# Nanobody variants against mouse butyrophilin-like protein 9

The target is the Ig-like V-type domain of butyrophilin-like protein 9 from Mus musculus.

Target sequence: GSGSDPHISLQGFSGEGIQLQCSSSGWYPKPKVQWRGHQGQCLSPESEAITQNAQGLFSLETSVIVRGGAHSNVSCIIQNPLLPQKKEFV

Starting nanobody, numbered sequentially along the chain: EVQLVESGGGVVQPGRSLRLSCAASGFTYSDPYDHWVRQAPGKGLEWIGNINSGGNTFYNPSLKSLVTISRDDSTNTLYLQMNSLRAEDTAIYYCARIEQGDGPSLYWGKGTLVTVSS

Predicted starting complex, target first:
Amino acid sequence: GSGSDPHISLQGFSGEGIQLQCSSSGWYPKPKVQWRGHQGQCLSPESEAITQNAQGLFSLETSVIVRGGAHSNVSCIIQNPLLPQKKEFV
Amino acid sequence: EVQLVESGGGVVQPGRSLRLSCAASGFTYSDPYDHWVRQAPGKGLEWIGNINSGGNTFYNPSLKSLVTISRDDSTNTLYLQMNSLRAEDTAIYYCARIEQGDGPSLYWGKGTLVTVSS
Repeated sequence: GSGSDPHISLQGFSGEGIQLQCSSSGWYPKPKVQWRGHQGQCLSPESEAITQNAQGLFSLETSVIVRGGAHSNVSCIIQNPLLPQKKEFV
Repeated sequence: EVQLVESGGGVVQPGRSLRLSCAASGFTYSDPYDHWVRQAPGKGLEWIGNINSGGNTFYNPSLKSLVTISRDDSTNTLYLQMNSLRAEDTAIYYCARIEQGDGPSLYWGKGTLVTVSS
């Protein structure tokens, strides 16, 4: 099933930039999680944790550091891997 | 097109005040969560503060006495009032908007330069 709407929060300041966290719960099966940048490119997460509850549903927390400036927009994309390929949102 | 456009930067003398504006356009989401962030030359990003969808403000404790954030929802414009400016406040100032939903995102403006110089 599709989990909760993902939620971005600003975790705070780091020496390298601003840390964002994306979290969501209630997924089945294990979801595909991506951070995407300004041009739609995949970004490497700073951290990623995926856990499973007693009912077999998955929760995730993933973070990325954004170094700012023009063209530093980011999005958190979470997908059910059993569903058809999602449309790119531009 | 989703855009955030900062304005109001420029050269200002130490001790003066300055108000920056950030005009938001193209957003369809009704619950904005807006931030001001700055970057001094050769330094990393410094978070200044935010204003949530309910209009409550939160500030970096080191800047709290010097800045005020507000938003005019009728014009979709975010403001940063800065007082008692010092040379160390010289930076590019950015606004950023977090939108939640099924594809939550952080959007950035292009920045406006503030130079505090005597």

All structures and binding effects described here are predicted by computation rather than measured.

## CDR3 and the target strand around Val74

In trial 1, L106I comes out far behind the starting design in the prediction. Leu106, in the binder's CDR3 loop, rests against target Leu20, Val66 and Val74 and shares a backbone hydrogen bond with Val74. With isoleucine, the binder cannot be placed reliably. The two side chains are equal in size, so branching next to the backbone may be a poor fit for this hydrophobic patch.

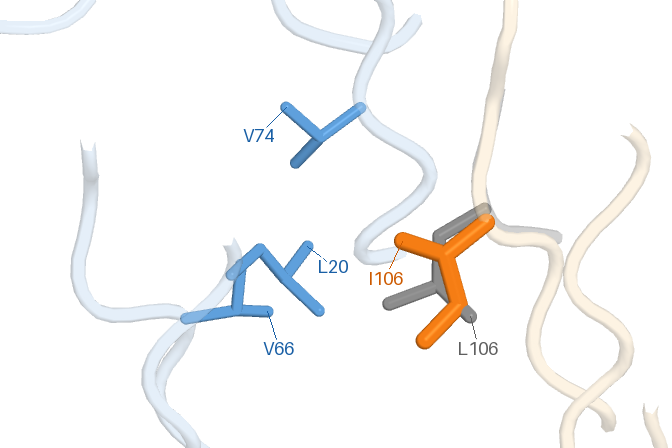
L106I beside target Leu20, Val66 and Val74, with the old side chain in gray, the new one in orange and target residues in blue. These views use one predicted model apiece and draw its polar contacts as dashes; some don't hold up in repeat predictions, and the text doesn't count them.

Trial 2, Y107T, is predicted to bind more tightly and becomes the current lead. The tyrosine lies against target Asn73, whereas the smaller threonine hydrogen-bonds to it, a polar pairing that plausibly explains the gain. The binder's framework also shifts: Val37 meets target Phe13, and Leu45 trades target Arg67 for Glu16 and Gly17. Hydrogen bonds from binder Ser105 to target Ser75 and from binder Trp108 to target Ser72 are lost.

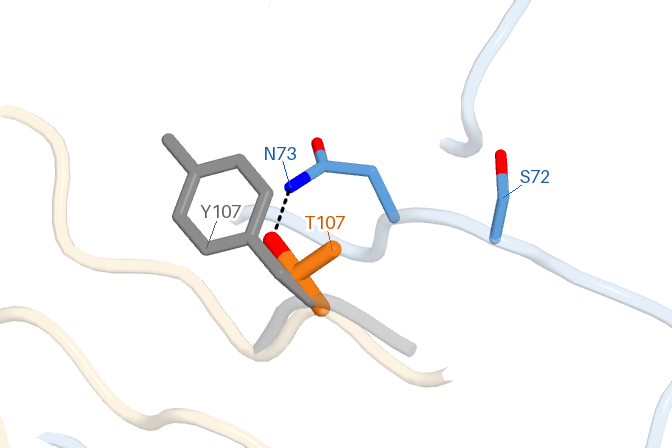
Y107T beside target Ser72 and Asn73.

G101N, in trial 3, is strongly disfavored by the calculation. Gly101 of CDR3 only brushes target Asp5 and Pro6, and asparagine finds no lasting contact. So small a contact change does not explain the result, but the loop may need a backbone shape that glycine adopts most easily.

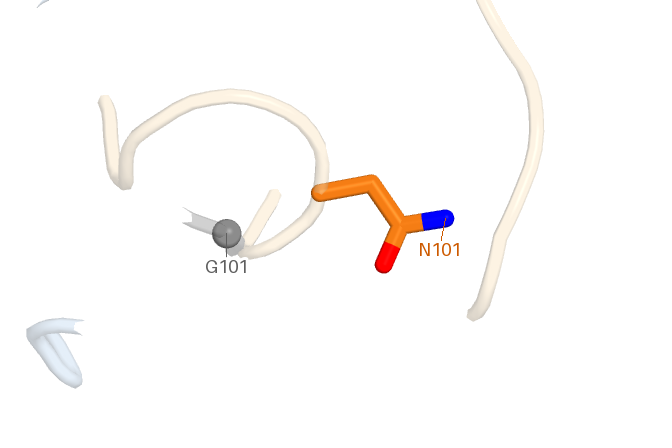
G101N, with no target residue near enough to be drawn.

With S105L in trial 4, the binder is predicted to bind far more weakly. Ser105 of CDR3 sits against target Ser75, while the leucine variant has no well-defined binding position. A branched, nonpolar side chain may be ill suited to this polar neighbor.

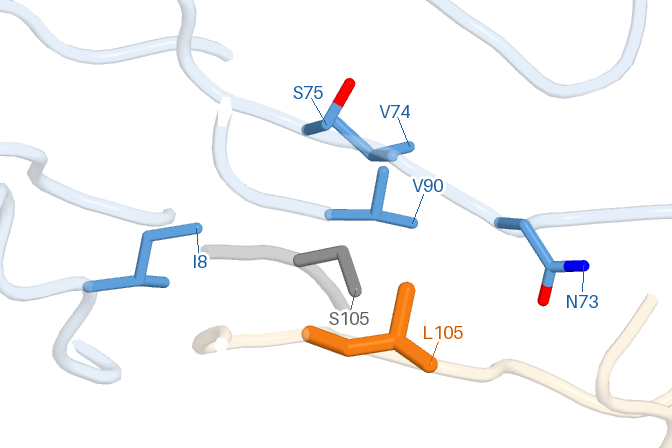
S105L among target Ile8, Asn73, Val74 and Ser75.

Trial 5 introduces T107H, which falls far behind the current lead in the prediction. The threonine that hydrogen-bonds to target Asn73 is removed, and no dependable complex emerges. Histidine can also form hydrogen bonds, but its ring, like tyrosine's, may be unable to place a polar group where threonine does.

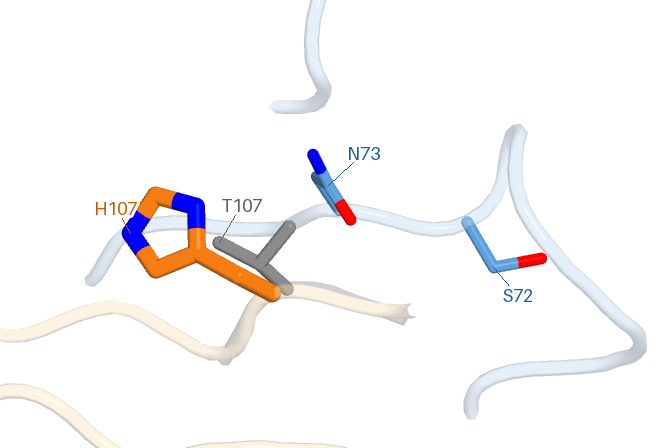
T107H beside target Ser72 and Asn73.

In trial 6, G101Y is heavily disfavored by the calculation. Glycine's light touch on target Asp5 and Pro6 gives way to an uncertain placement of the whole binder. As with asparagine, the cost may lie in the conformation of the loop.

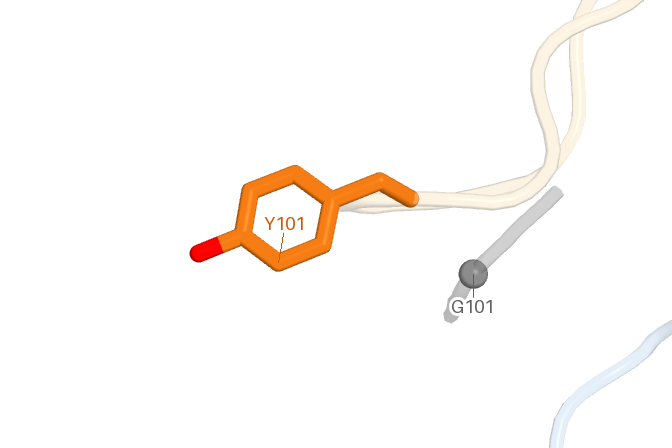
G101Y, with no target residue within drawing distance.

G103R, the edit in trial 7, comes out ahead in the prediction and joins Y107T in the current lead. Gly103 of CDR3 only grazes target Cys76, whereas arginine lies against target Ser75 and Ile77. No salt bridge appears, so the benefit may come from added packing or a less flexible backbone.

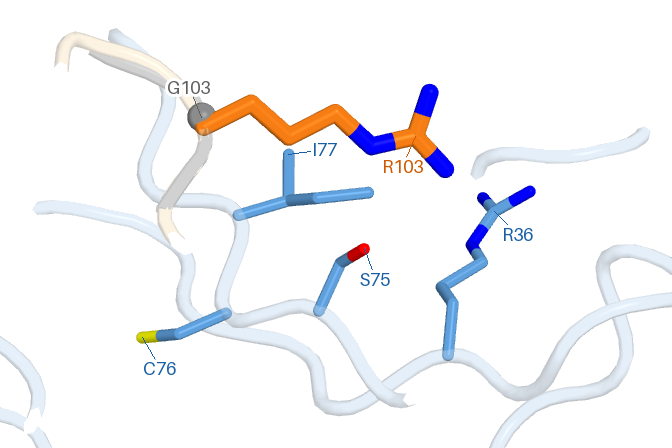
G103R among target Arg36, Ser75, Cys76 and Ile77.

## The hydrophobic patch around target Leu20

Trial 8 makes L106F, which is predicted to bind more tightly and is carried forward. In the preceding lead, binder Leu106 packs only against target Leu20. Phenylalanine reaches target Ile18, Leu20, Val66 and Val74 and keeps the backbone hydrogen bond to Val74, suggesting that its flat ring fills the patch more completely. Elsewhere, binder Val2 gains target Asn73 and binder Ile98 gains target Ser9, while binder Ser105 and Trp108 loosen from target Ser75 and Val66, respectively.

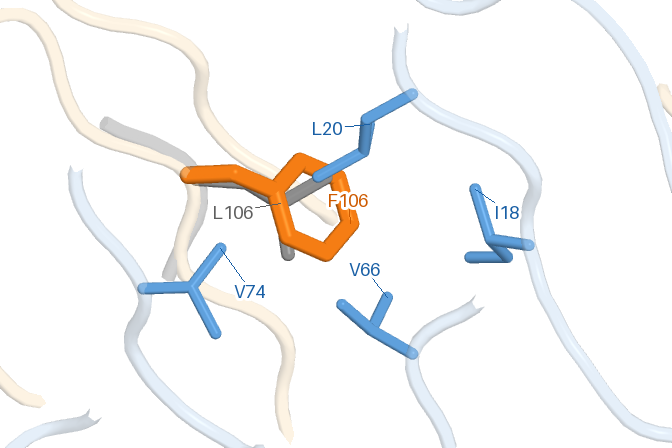
L106F among target Ile18, Leu20, Val66 and Val74.

In trial 9, F106V is predicted to bind much more weakly. Valine keeps the backbone hydrogen bond and touches target Ile8 and Leu20, but gives up the ring's packing with Ile18, Val66 and Val74. Other contacts rearrange, including a loss between binder Ile98 and target Ile8. Together with L106I, this suggests that β-branched side chains cannot cover the patch.

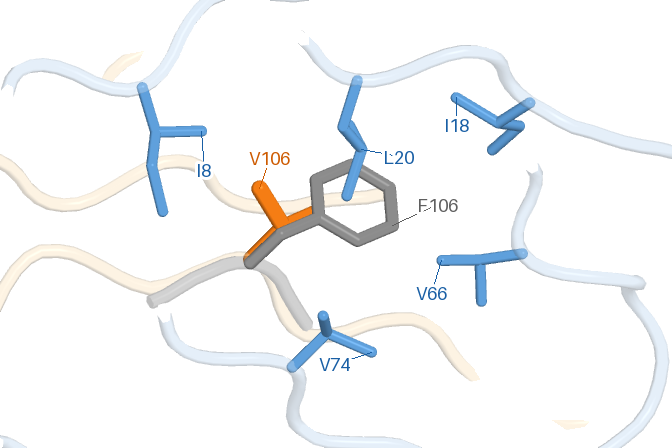
F106V among target Ile8, Ile18, Leu20, Val66 and Val74.

## CDR3 between the target's N-terminal segment and Cys76

P104R, in trial 10, lands far behind in the prediction. Binder Pro104 nestles against target Pro6 and Ile8 and forms a backbone hydrogen bond with target Cys76. Arginine keeps that bond and adds another to the Cys76 backbone, but loses Ile8, while binder Phe106 loses its packing with target Val66 and Val74. The added bond apparently cannot make up for the nonpolar contact.

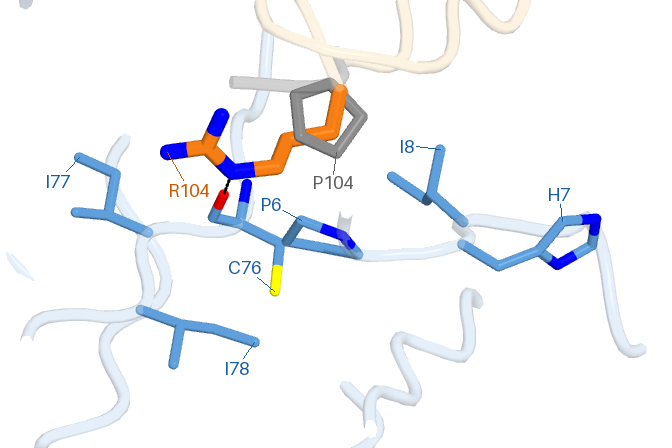
P104R among target Pro6, His7, Ile8 and Cys76.

Trial 11, R103V, comes out about level in the prediction, so arginine stays. In the current lead, which now contains Phe106, binder Arg103 only skims target Cys76 and Glu88. Valine is similarly loose against target Ser75, Cys76 and Ile77. The earlier gain at this position may therefore owe more to replacing glycine than to arginine's charge or length.

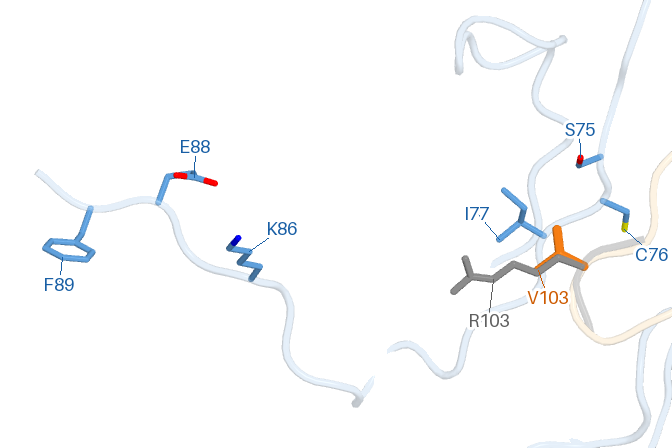
R103V near target Ser75, Cys76, Ile77 and Glu88.

In trial 12, G101F is predicted to bind far more weakly. Phenylalanine makes no stable contact in place of glycine's faint ones with target Asp5 and Pro6, although binder Gln100 and Arg103 gain packing with target Ile8 and Ser75, respectively. Polar and aromatic replacements fare alike here, which again points to a backbone requirement.

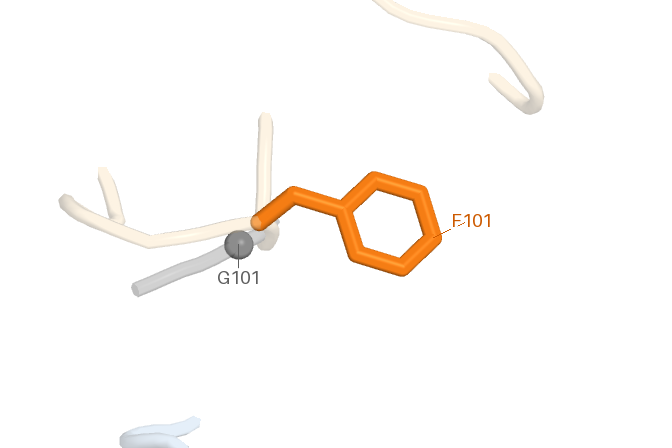
G101F, with no target residue close enough to appear.

I98W is strongly disfavored by the calculation in trial 13. Ile98 of CDR3 lies along target Ile8, Ser9 and Leu10, and the tryptophan variant yields no trustworthy arrangement of the two proteins. The indole is probably too bulky for the space against this strand.

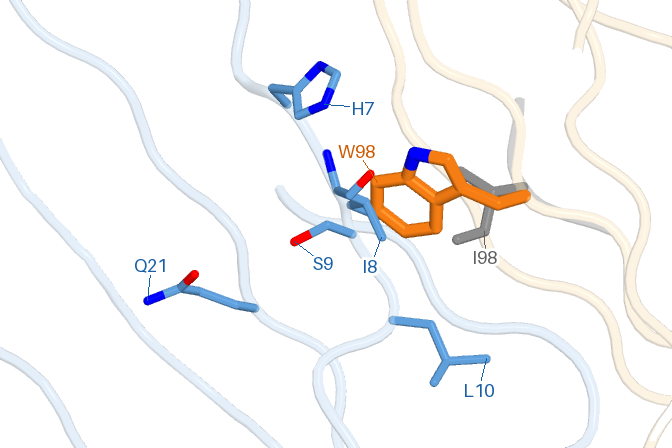
I98W laid onto the earlier design's pose, near target His7, Ile8, Ser9, Leu10 and Gln21.

Trial 14, P104L, comes out behind in the prediction. Leucine preserves proline's contacts with target Pro6, Ile8 and Cys76 and adds His7, but binder Phe106 no longer packs against target Val74. Proline's rigid ring may help position the neighboring residues. Leucine's retention of Ile8 could explain why it costs less than arginine.

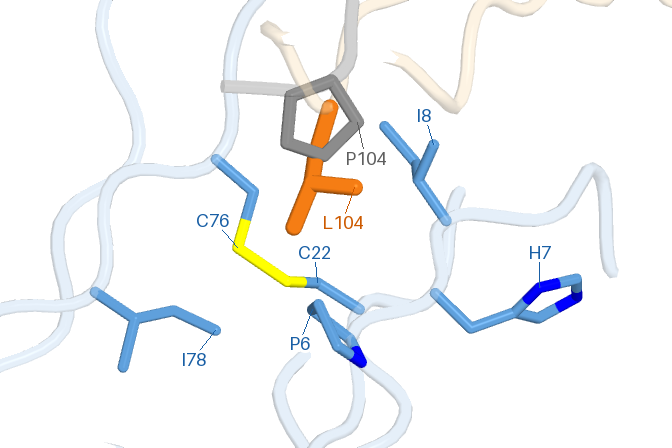
P104L among target Pro6, His7, Ile8 and Cys76.

## CDR3 along target Ser72 to Ser75 and the adjoining surfaces

With T107G in trial 15, the binder is predicted to bind more weakly. Glycine loses the hydrogen bond to target Asn73 and makes only glancing contact with it and Ser72. Threonine's advantage thus seems to depend on its hydroxyl group as well as its compact size.

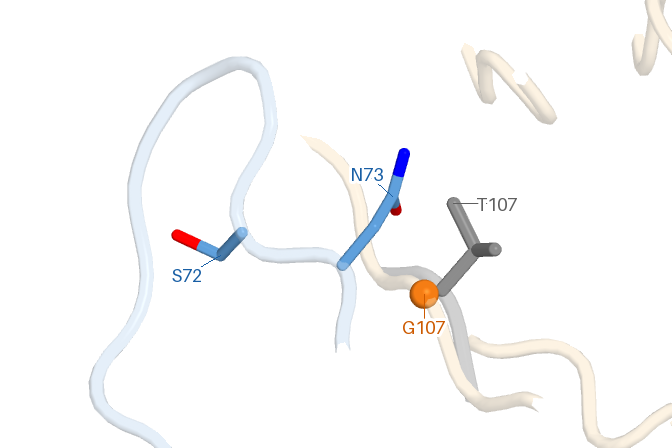
T107G beside target Ser72 and Asn73.

D102L, in trial 16, leaves predicted binding essentially unchanged and is not kept. Aspartate and leucine at this CDR3 position both sit at the fringe of target Asp5 and Pro6. Neither engages them closely, which may be why removing the charge matters so little.

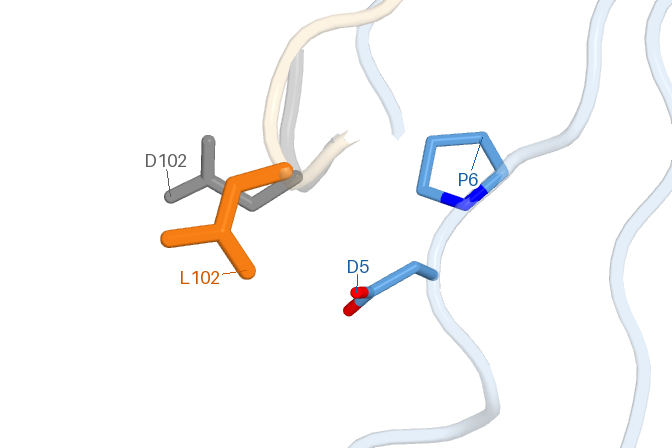
D102L near target Asp5 and Pro6.

In trial 17, S105H is neither favored nor disfavored by the calculation, and serine remains. Binder Ser105 now lightly touches target Ile8 and Asn73 through Ser75. Histidine settles against Ser75, and binder Thr107 adds packing with target Asn73, to no net benefit. Size alone therefore seems unlikely to explain the S105L result. Polarity may matter more, although the two edits are made on different leads.

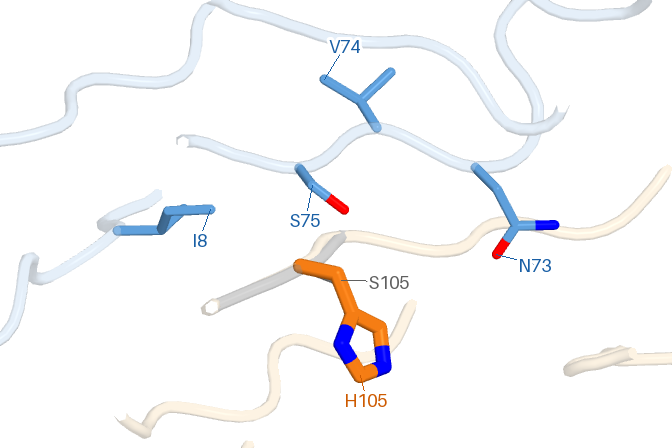
S105H among target Ile8, Asn73, Val74 and Ser75.

Trial 18 makes F106W, which trails the current lead in the prediction. Tryptophan holds on to target Ile18 and Leu20 and the backbone hydrogen bond with Val74, but loses packing with Val66 and Val74. Binder Val2 also parts from target Asn73. The larger ring system appears to seat less fully in the patch than phenylalanine does.

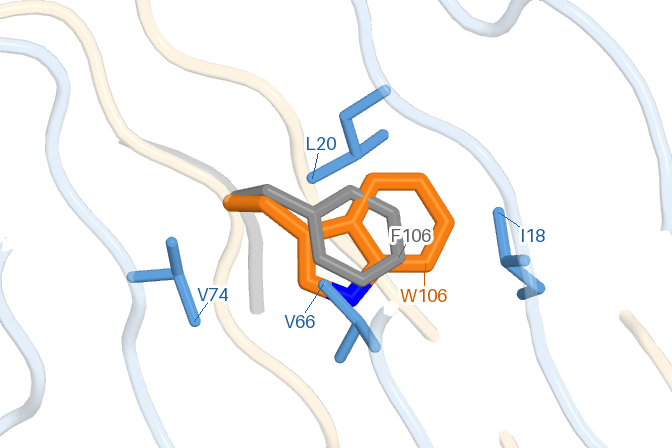
F106W among target Ile18, Leu20, Val66 and Val74.

## The whole interface

The best design overall carries G103R+L106F+Y107T and comes out far ahead of the starting design in the prediction, with a confidently modelled interface.

Final sequence: EVQLVESGGGVVQPGRSLRLSCAASGFTYSDPYDHWVRQAPGKGLEWIGNINSGGNTFYNPSLKSLVTISRDDSTNTLYLQMNSLRAEDTAIYYCARIEQGDRPSFTWGKGTLVTVSS

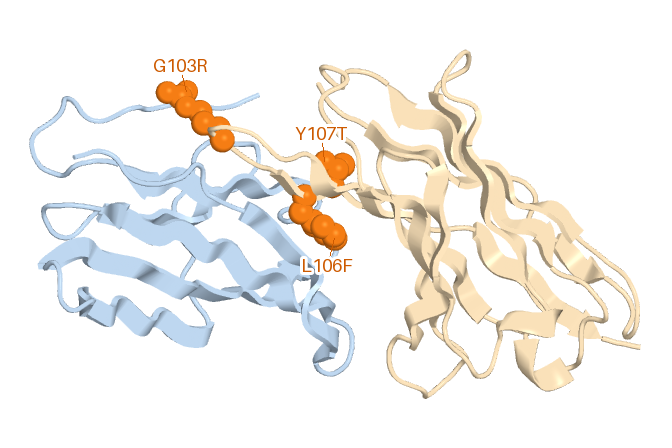
The final complex, with the target in pale blue, the binder in pale orange and the side chains that differ from the start as orange spheres.

The predictions favor a CDR3 that pairs with the target's backbone, through binder Pro104 to target Cys76 and binder Phe106 to target Val74, with framework Trp108 continuing the pairing to target Ser72. Binder Gln100 hydrogen-bonds to the backbone of target Ile8. Outside CDR3, binder His35 meets target Leu10, and binder Val37, Leu45 and Trp47 gather around target Phe13, though no trial tests these supporting residues.

Among the binder's side chains, the calculation prefers phenylalanine at 106 to span the hydrophobic patch, threonine at 107 to hydrogen-bond with target Asn73, proline at 104 against target Pro6 and Ile8, isoleucine at 98 along target Ile8 to Leu10, and glycine at 101. It allows more freedom at the margins: aspartate or leucine at 102, arginine or valine at 103, and serine or histidine at 105.

The predictions argue against β-branched or oversized residues at 106, rings or glycine at 107, leucine at 105, tryptophan at 98, and every tested replacement of Pro104 or Gly101, even though that glycine hardly contacts the target.